Engineer: The target is an Actinomycetes LysM peptidoglycan-binding domain-containing protein: MASKHTTARGETLSGIAQDYYGDASLYPMIALVNKIANPDIIRVGQVLIIPDIGPDAPRHRVISGDTLSKLARRYYGDATLYDVIAIANSIPNPDRIDVGEVLIIPDIT

The starting binder is a nanobody: QLQLVESGGGLVQAGGSMRLSCAASRNVRLMYLGWHRQAPGKQRELVAKIFFGITEYADSVKGRFTISRDNTKNTVYLQMNSLKVEDTAVYYCAAYDPITSQTYWGQGTQVTVSS

How does it sit?

Analyst: Its CDR2 residues Phe51, Phe52 and Ile54 cover a largely nonpolar helical patch around the target's Pro28 and Leu32. CDR1 and CDR3 meet the target's Tyr27 and its loop from Ile36 to Pro39. All structures and binding changes here come from computation, not measurement.

Engineer: The binder's Ile54 touches the target's Leu32 and Ala37. Is I54E predicted to strengthen or weaken binding?

Analyst: Predicted to weaken it, so the start remains the working design. No reliable pose emerges; a charge probably suits these nonpolar neighbours poorly.

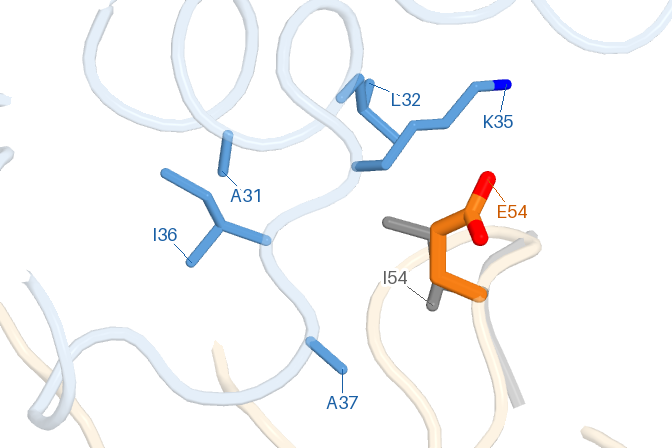
I54E near the target's Leu32 and Ala37, with the old side chain gray, the new one orange and target residues blue. Here and below, any dashes link polar atoms that lie close in one sampled model; a bond that most other predictions lack is treated as absent in the text.

Engineer: In CDR1, Arg29 forms a salt bridge with the target's Asp83 and touches its Pro92. In CDR3, Ile99 meets the target's Ser25 and Tyr27. I'm curious whether R29K+I99L leaves the target bound more firmly.

Analyst: Yes, more firmly in the prediction, and this becomes the working design. Lys29 trades the bridge for a hydrogen bond to Pro92's backbone, Leu99 rests against the target's Ala24 and Tyr27, and the binder's Tyr96 loses its hydrogen bond to the target's Asp40. Leucine may fit that helix better, but either mutation could be responsible.

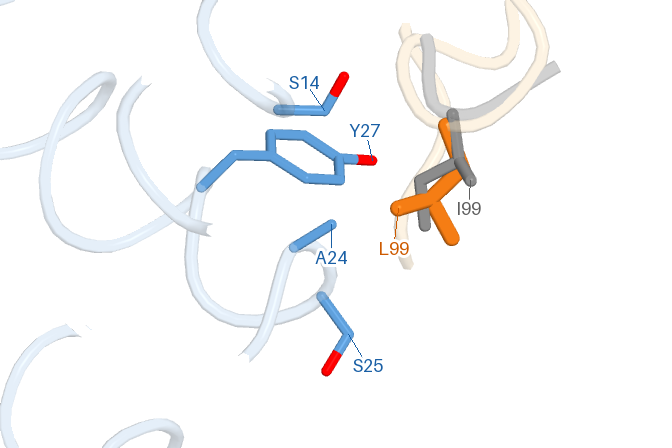
I99L beside the target's Ala24, Ser25 and Tyr27.

Engineer: Tyr32 in CDR1 hydrogen-bonds to the target's Ile36 backbone and touches its Ala37 and Pro39, while Leu99 meets its Ala24 and Tyr27. Does Y32W+L99V strengthen or weaken the complex?

Analyst: It greatly weakens the modelled complex, leaving no dependable pose. Tryptophan may crowd the loop, or valine may fall short of the helix.

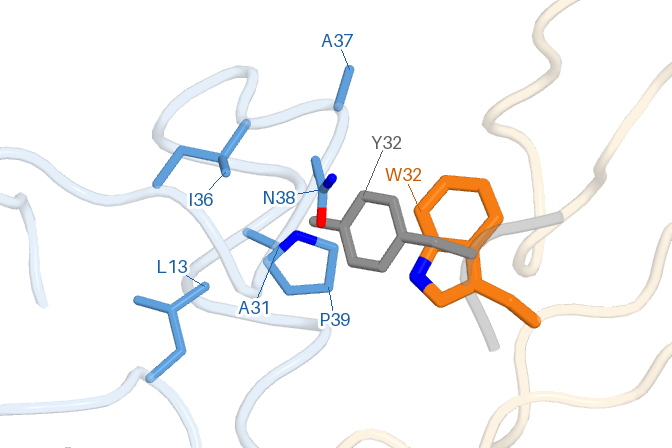
Y32W beside the target's Ile36, Ala37 and Pro39.

Engineer: The binder's Phe52 lies against the target's Pro28, Leu32, Asp83 and Ile87. Is F52M predicted to strengthen or weaken binding?

Analyst: Predicted to weaken it. Methionine's placement is uncertain, but a flexible chain probably spans these helical residues less well than a flat ring.

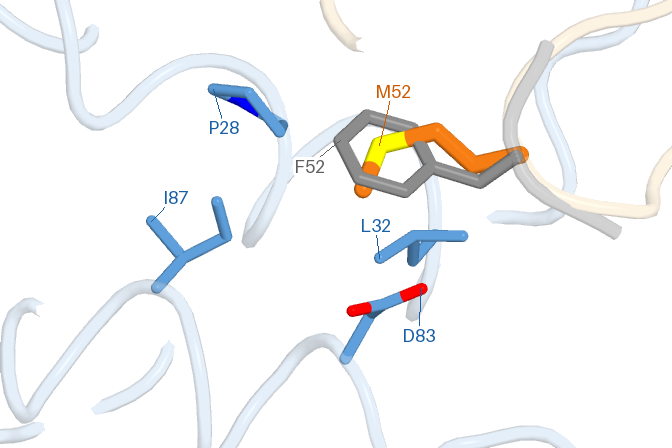
F52M among the target's Pro28, Leu32, Asp83 and Ile87.

Engineer: The binder's Leu30 makes a backbone hydrogen bond to the target's Tyr27. Pro98 in CDR3 makes one to the target's Ser14 and leans on that same tyrosine. Would L30I+P98S hold the target more firmly than the working design?

Analyst: No, far less firmly, by prediction, and without a convincing pose. Losing proline's rigidity may loosen CDR3, though isoleucine could contribute.

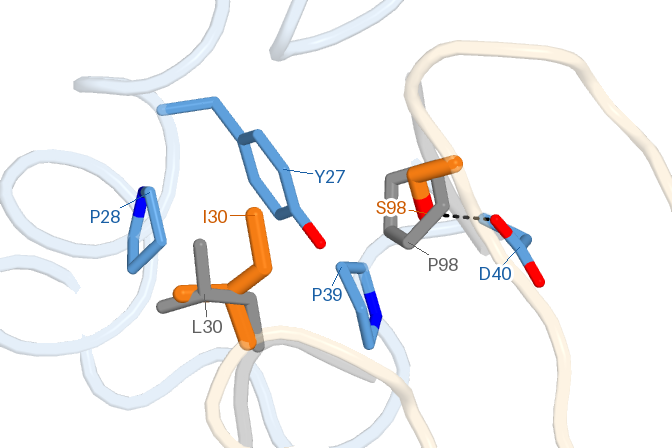
L30I+P98S near the target's Tyr27, Pro28 and Pro39.

Engineer: Y32W+P98T changes the tyrosine on the target's Ile36 loop and the proline at its Ser14 and Tyr27. Does that strengthen or weaken the complex?

Analyst: It is expected to weaken it sharply, with contacts unresolved. Both designs containing Trp32 fare badly, suggesting crowding, but neither isolates it.

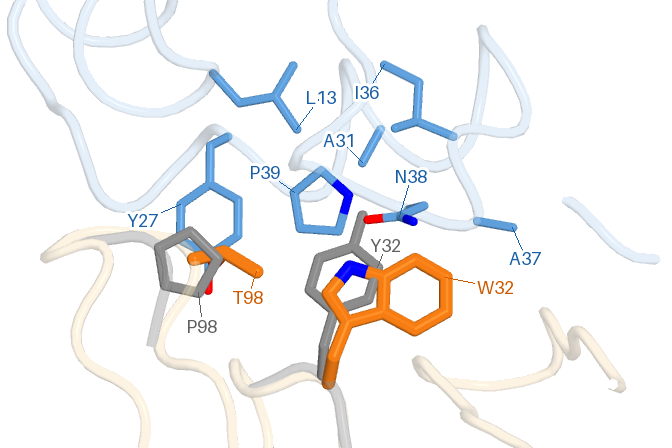
Y32W+P98T laid onto the earlier design's pose, near the target's Tyr27, Ile36 and Pro39.

Engineer: Y32F removes the hydroxyl from that tyrosine, which bonds to the target's Ile36 backbone. Is it predicted to strengthen or weaken binding?

Analyst: Predicted to strengthen it, and it joins the working design. Phe32 nestles against the target's Leu13, Ile36, Ala37 and Pro39, suggesting that this site prefers nonpolar packing to the hydrogen bond. The gain comes despite the binder's Lys29 losing its bond to the target's Pro92, and Phe52 losing the target's Ile87.

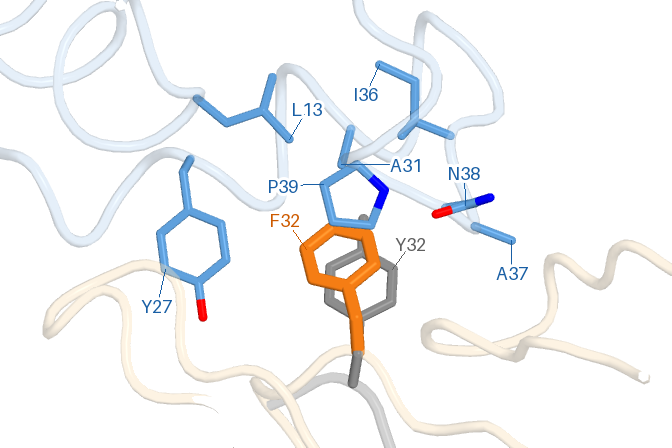
Y32F among the target's Leu13, Ile36, Ala37 and Pro39.

Engineer: With Phe32 in that site, the binder's Ile54 touches the target's Leu32, Lys35 and Ala37. I wonder whether F32H+I54L binds more firmly.

Analyst: No, predicted binding is far weaker, with no trustworthy pose. Histidine may be too polar there, and leucine's different branching may also matter.

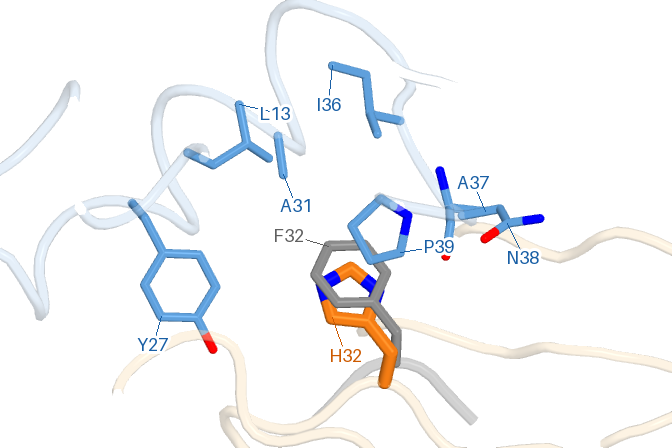
F32H near the target's Leu13, Ile36 and Pro39.

Engineer: Glu56 in CDR2 grazes the target's Ala37, Asn38 and Ile41, and Tyr96 in CDR3 rests on its Pro39. Does E56D+Y96H strengthen or weaken the complex?

Analyst: It weakens the computed complex severely, and the new contacts are unclear. Histidine may cover the proline less well, but the shorter acid cannot be excluded as a cause.

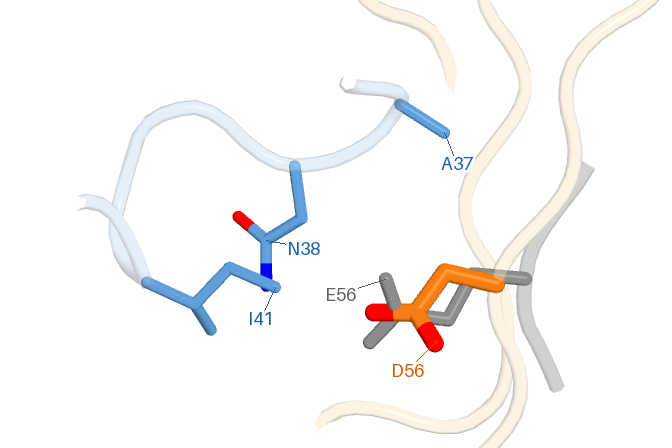
E56D beside the target's Ala37, Asn38 and Ile41.

Engineer: In CDR1, Leu30 bonds through its backbone to the target's Tyr27, which Met31 only brushes. Is L30F+M31V predicted to strengthen or weaken binding?

Analyst: Neither; predicted binding stays about the same, so the working design stands. Phe30 keeps the bond and adds contact with the target's Pro28, while Val31 still skims Tyr27. A backbone bond plausibly tolerates different side chains.

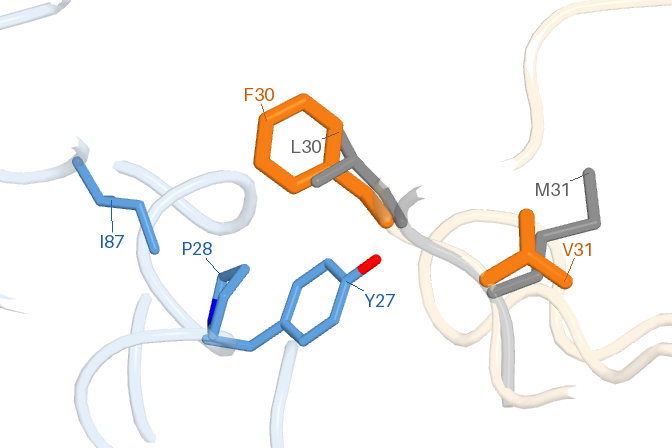
L30F+M31V near the target's Tyr27 and Pro28.

Engineer: Ile50 in CDR2 hardly reaches the target's Ala37, whereas Pro98 engages its Ser14 and Tyr27. Would I50L+P98L leave the target more firmly bound?

Analyst: No, much less firmly in the prediction, with no settled pose. Each Pro98 replacement accompanies a large loss, suggesting its ring matters, although none comes alone.

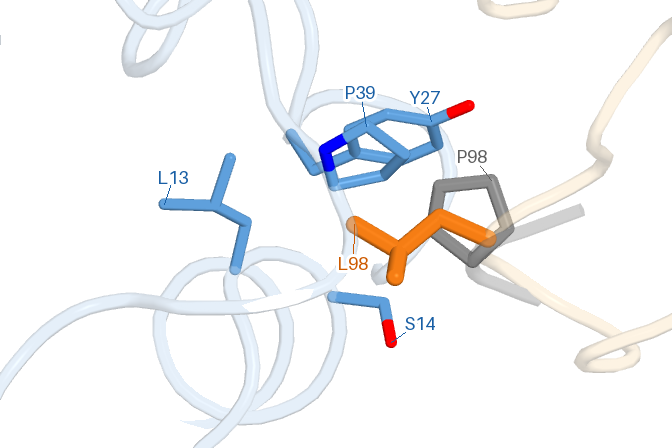
P98L beside the target's Ser14 and Tyr27.

Engineer: The binder's Lys29 now just skirts the target's Pro92 and Pro94, while Ile54 sits against its Leu32, Lys35 and Ala37. Does K29S+I54W strengthen or weaken the complex?

Analyst: It greatly weakens the predicted complex. Neither new residue can be placed reliably, but tryptophan may be too large for isoleucine's spot.

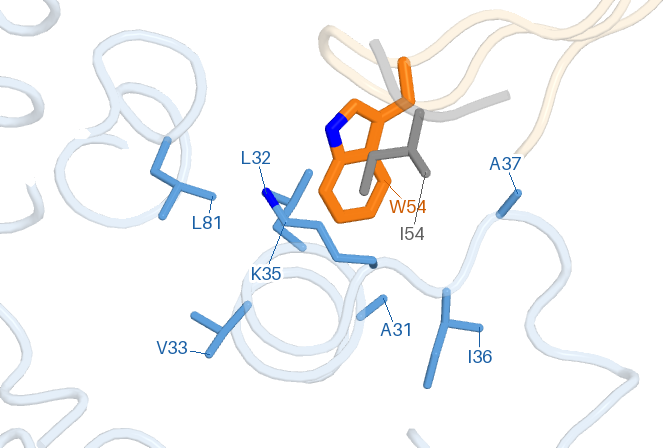
I54W near the target's Leu32, Lys35 and Ala37.

Engineer: The binder's Met31 lightly touches the target's Tyr27, as Glu56 does the target loop around Asn38. Is M31F+E56Q predicted to strengthen or weaken binding?

Analyst: Predicted to weaken it. Gln56 gains a hydrogen bond to Asn38, and Phe31 makes no lasting target contact. These contacts don't explain the loss.

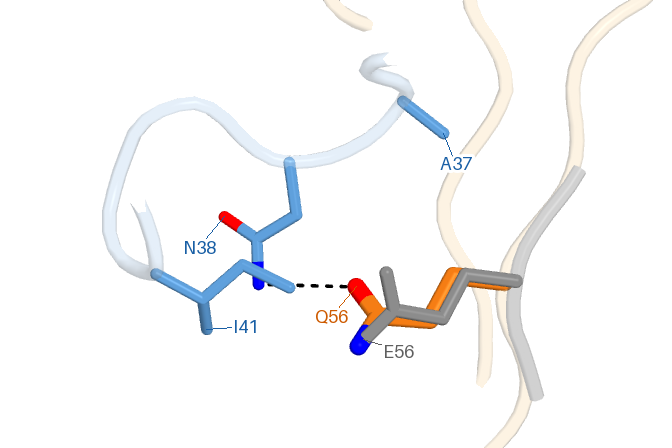
E56Q beside the target's Ala37, Asn38 and Ile41.

Engineer: In CDR2, Lys49 lies against the target's Asn38, and Phe51 against its Tyr27, Pro28 and Ala31. I'd like to know whether K49F+F51H holds more firmly.

Analyst: No, far less firmly as modelled, and the pose is uncertain. Histidine may suit the nonpolar helix face poorly, or phenylalanine may crowd Asn38.

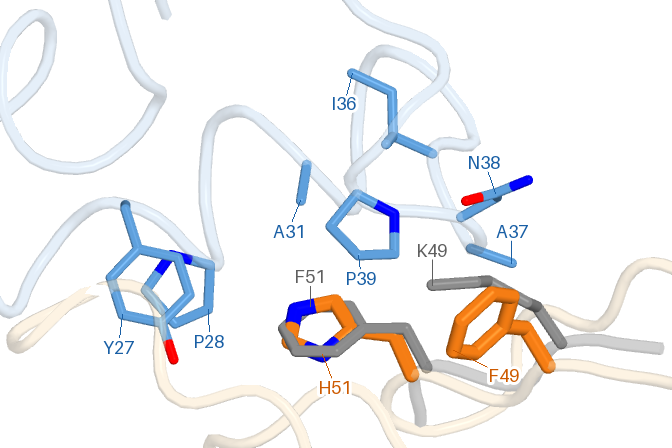
K49F+F51H near the target's Tyr27, Pro28, Ala31 and Asn38.

Engineer: The binder's Leu30 has its backbone bond to the target's Tyr27, while Gly53 in CDR2 has no consistent contact. Does L30V+G53S strengthen or weaken the complex?

Analyst: It strengthens the modelled complex, and both mutations enter the working design. Val30 keeps the bond and meets the target's Pro28, while Ser53 grazes its Thr80. Phe30 also reaches Pro28 in a design that gains nothing, so that contact alone is an unlikely explanation. Either mutation might help shape its loop.

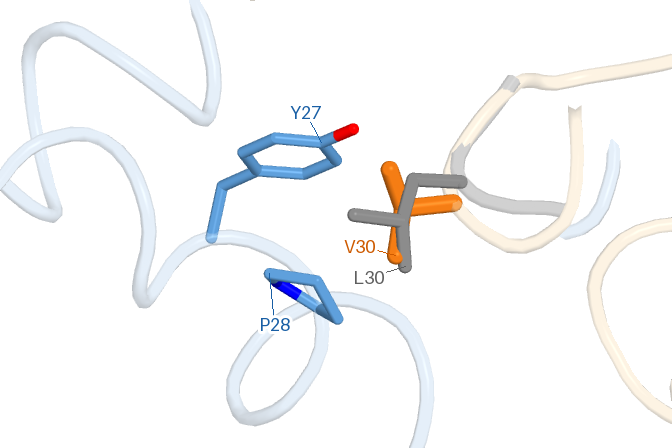
L30V beside the target's Tyr27 and Pro28.

Engineer: The binder's Phe32 now touches the target's Leu13, Tyr27, Ile36, Ala37 and Pro39, and Ile54 its Leu32, Lys35 and Ala37. Is F32N+I54P predicted to strengthen or weaken binding?

Analyst: Predicted to weaken it greatly, with no credible pose. Asparagine probably underfills the nonpolar site, and proline may distort CDR2.

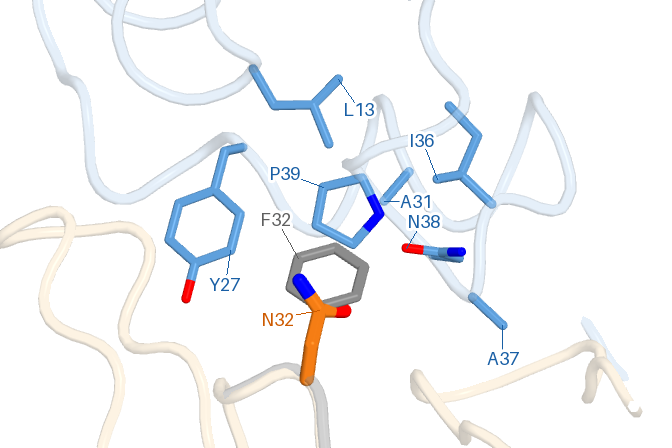
F32N laid onto the earlier design's pose, near the target's Leu13, Ile36 and Pro39.

Engineer: Which design ranks highest overall?

Analyst: The one carrying R29K+L30V+Y32F+G53S+I99L, predicted to bind far better than the start, with moderate confidence in its interface: QLQLVESGGGLVQAGGSMRLSCAASRNVKVMFLGWHRQAPGKQRELVAKIFFSITEYADSVKGRFTISRDNTKNTVYLQMNSLKVEDTAVYYCAAYDPLTSQTYWGQGTQVTVSS

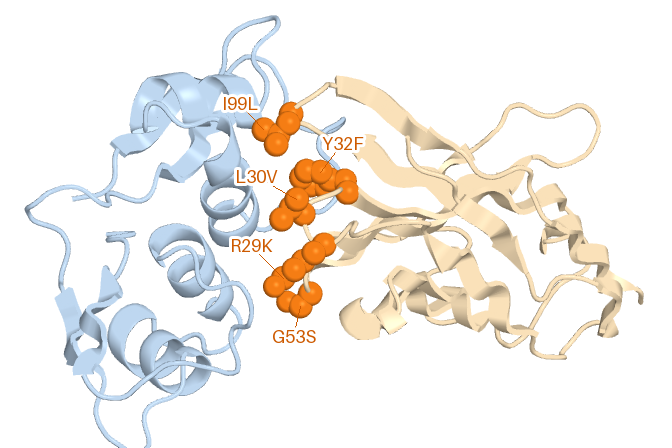
The whole final complex, target pale blue and binder pale orange, with side chains that differ from the start as orange spheres.

Engineer: What does this target want from a binder?

Analyst: The predictions favor closely fitting nonpolar side chains. Single mutations support three binder residues: Phe32 against the target's Leu13 and Ile36 loop, Phe52 across its Pro28, Leu32 and Ile87, and Ile54 beside its Leu32 and Ala37.

Paired mutations give less direct support to the binder's Val30, Phe51, Pro98 and Leu99 around the target's Tyr27, with backbone hydrogen bonds from positions 30 and 98. The same holds for the binder's Lys49 and Tyr96 along the target's Ala37 to Pro39 stretch.

On the binder, the predictions disfavor glutamate at 54 and methionine at 52. More tentatively, they argue against bulkier or polar residues at 32, tryptophan or proline at 54, histidine at 51 or 96, and replacing Pro98.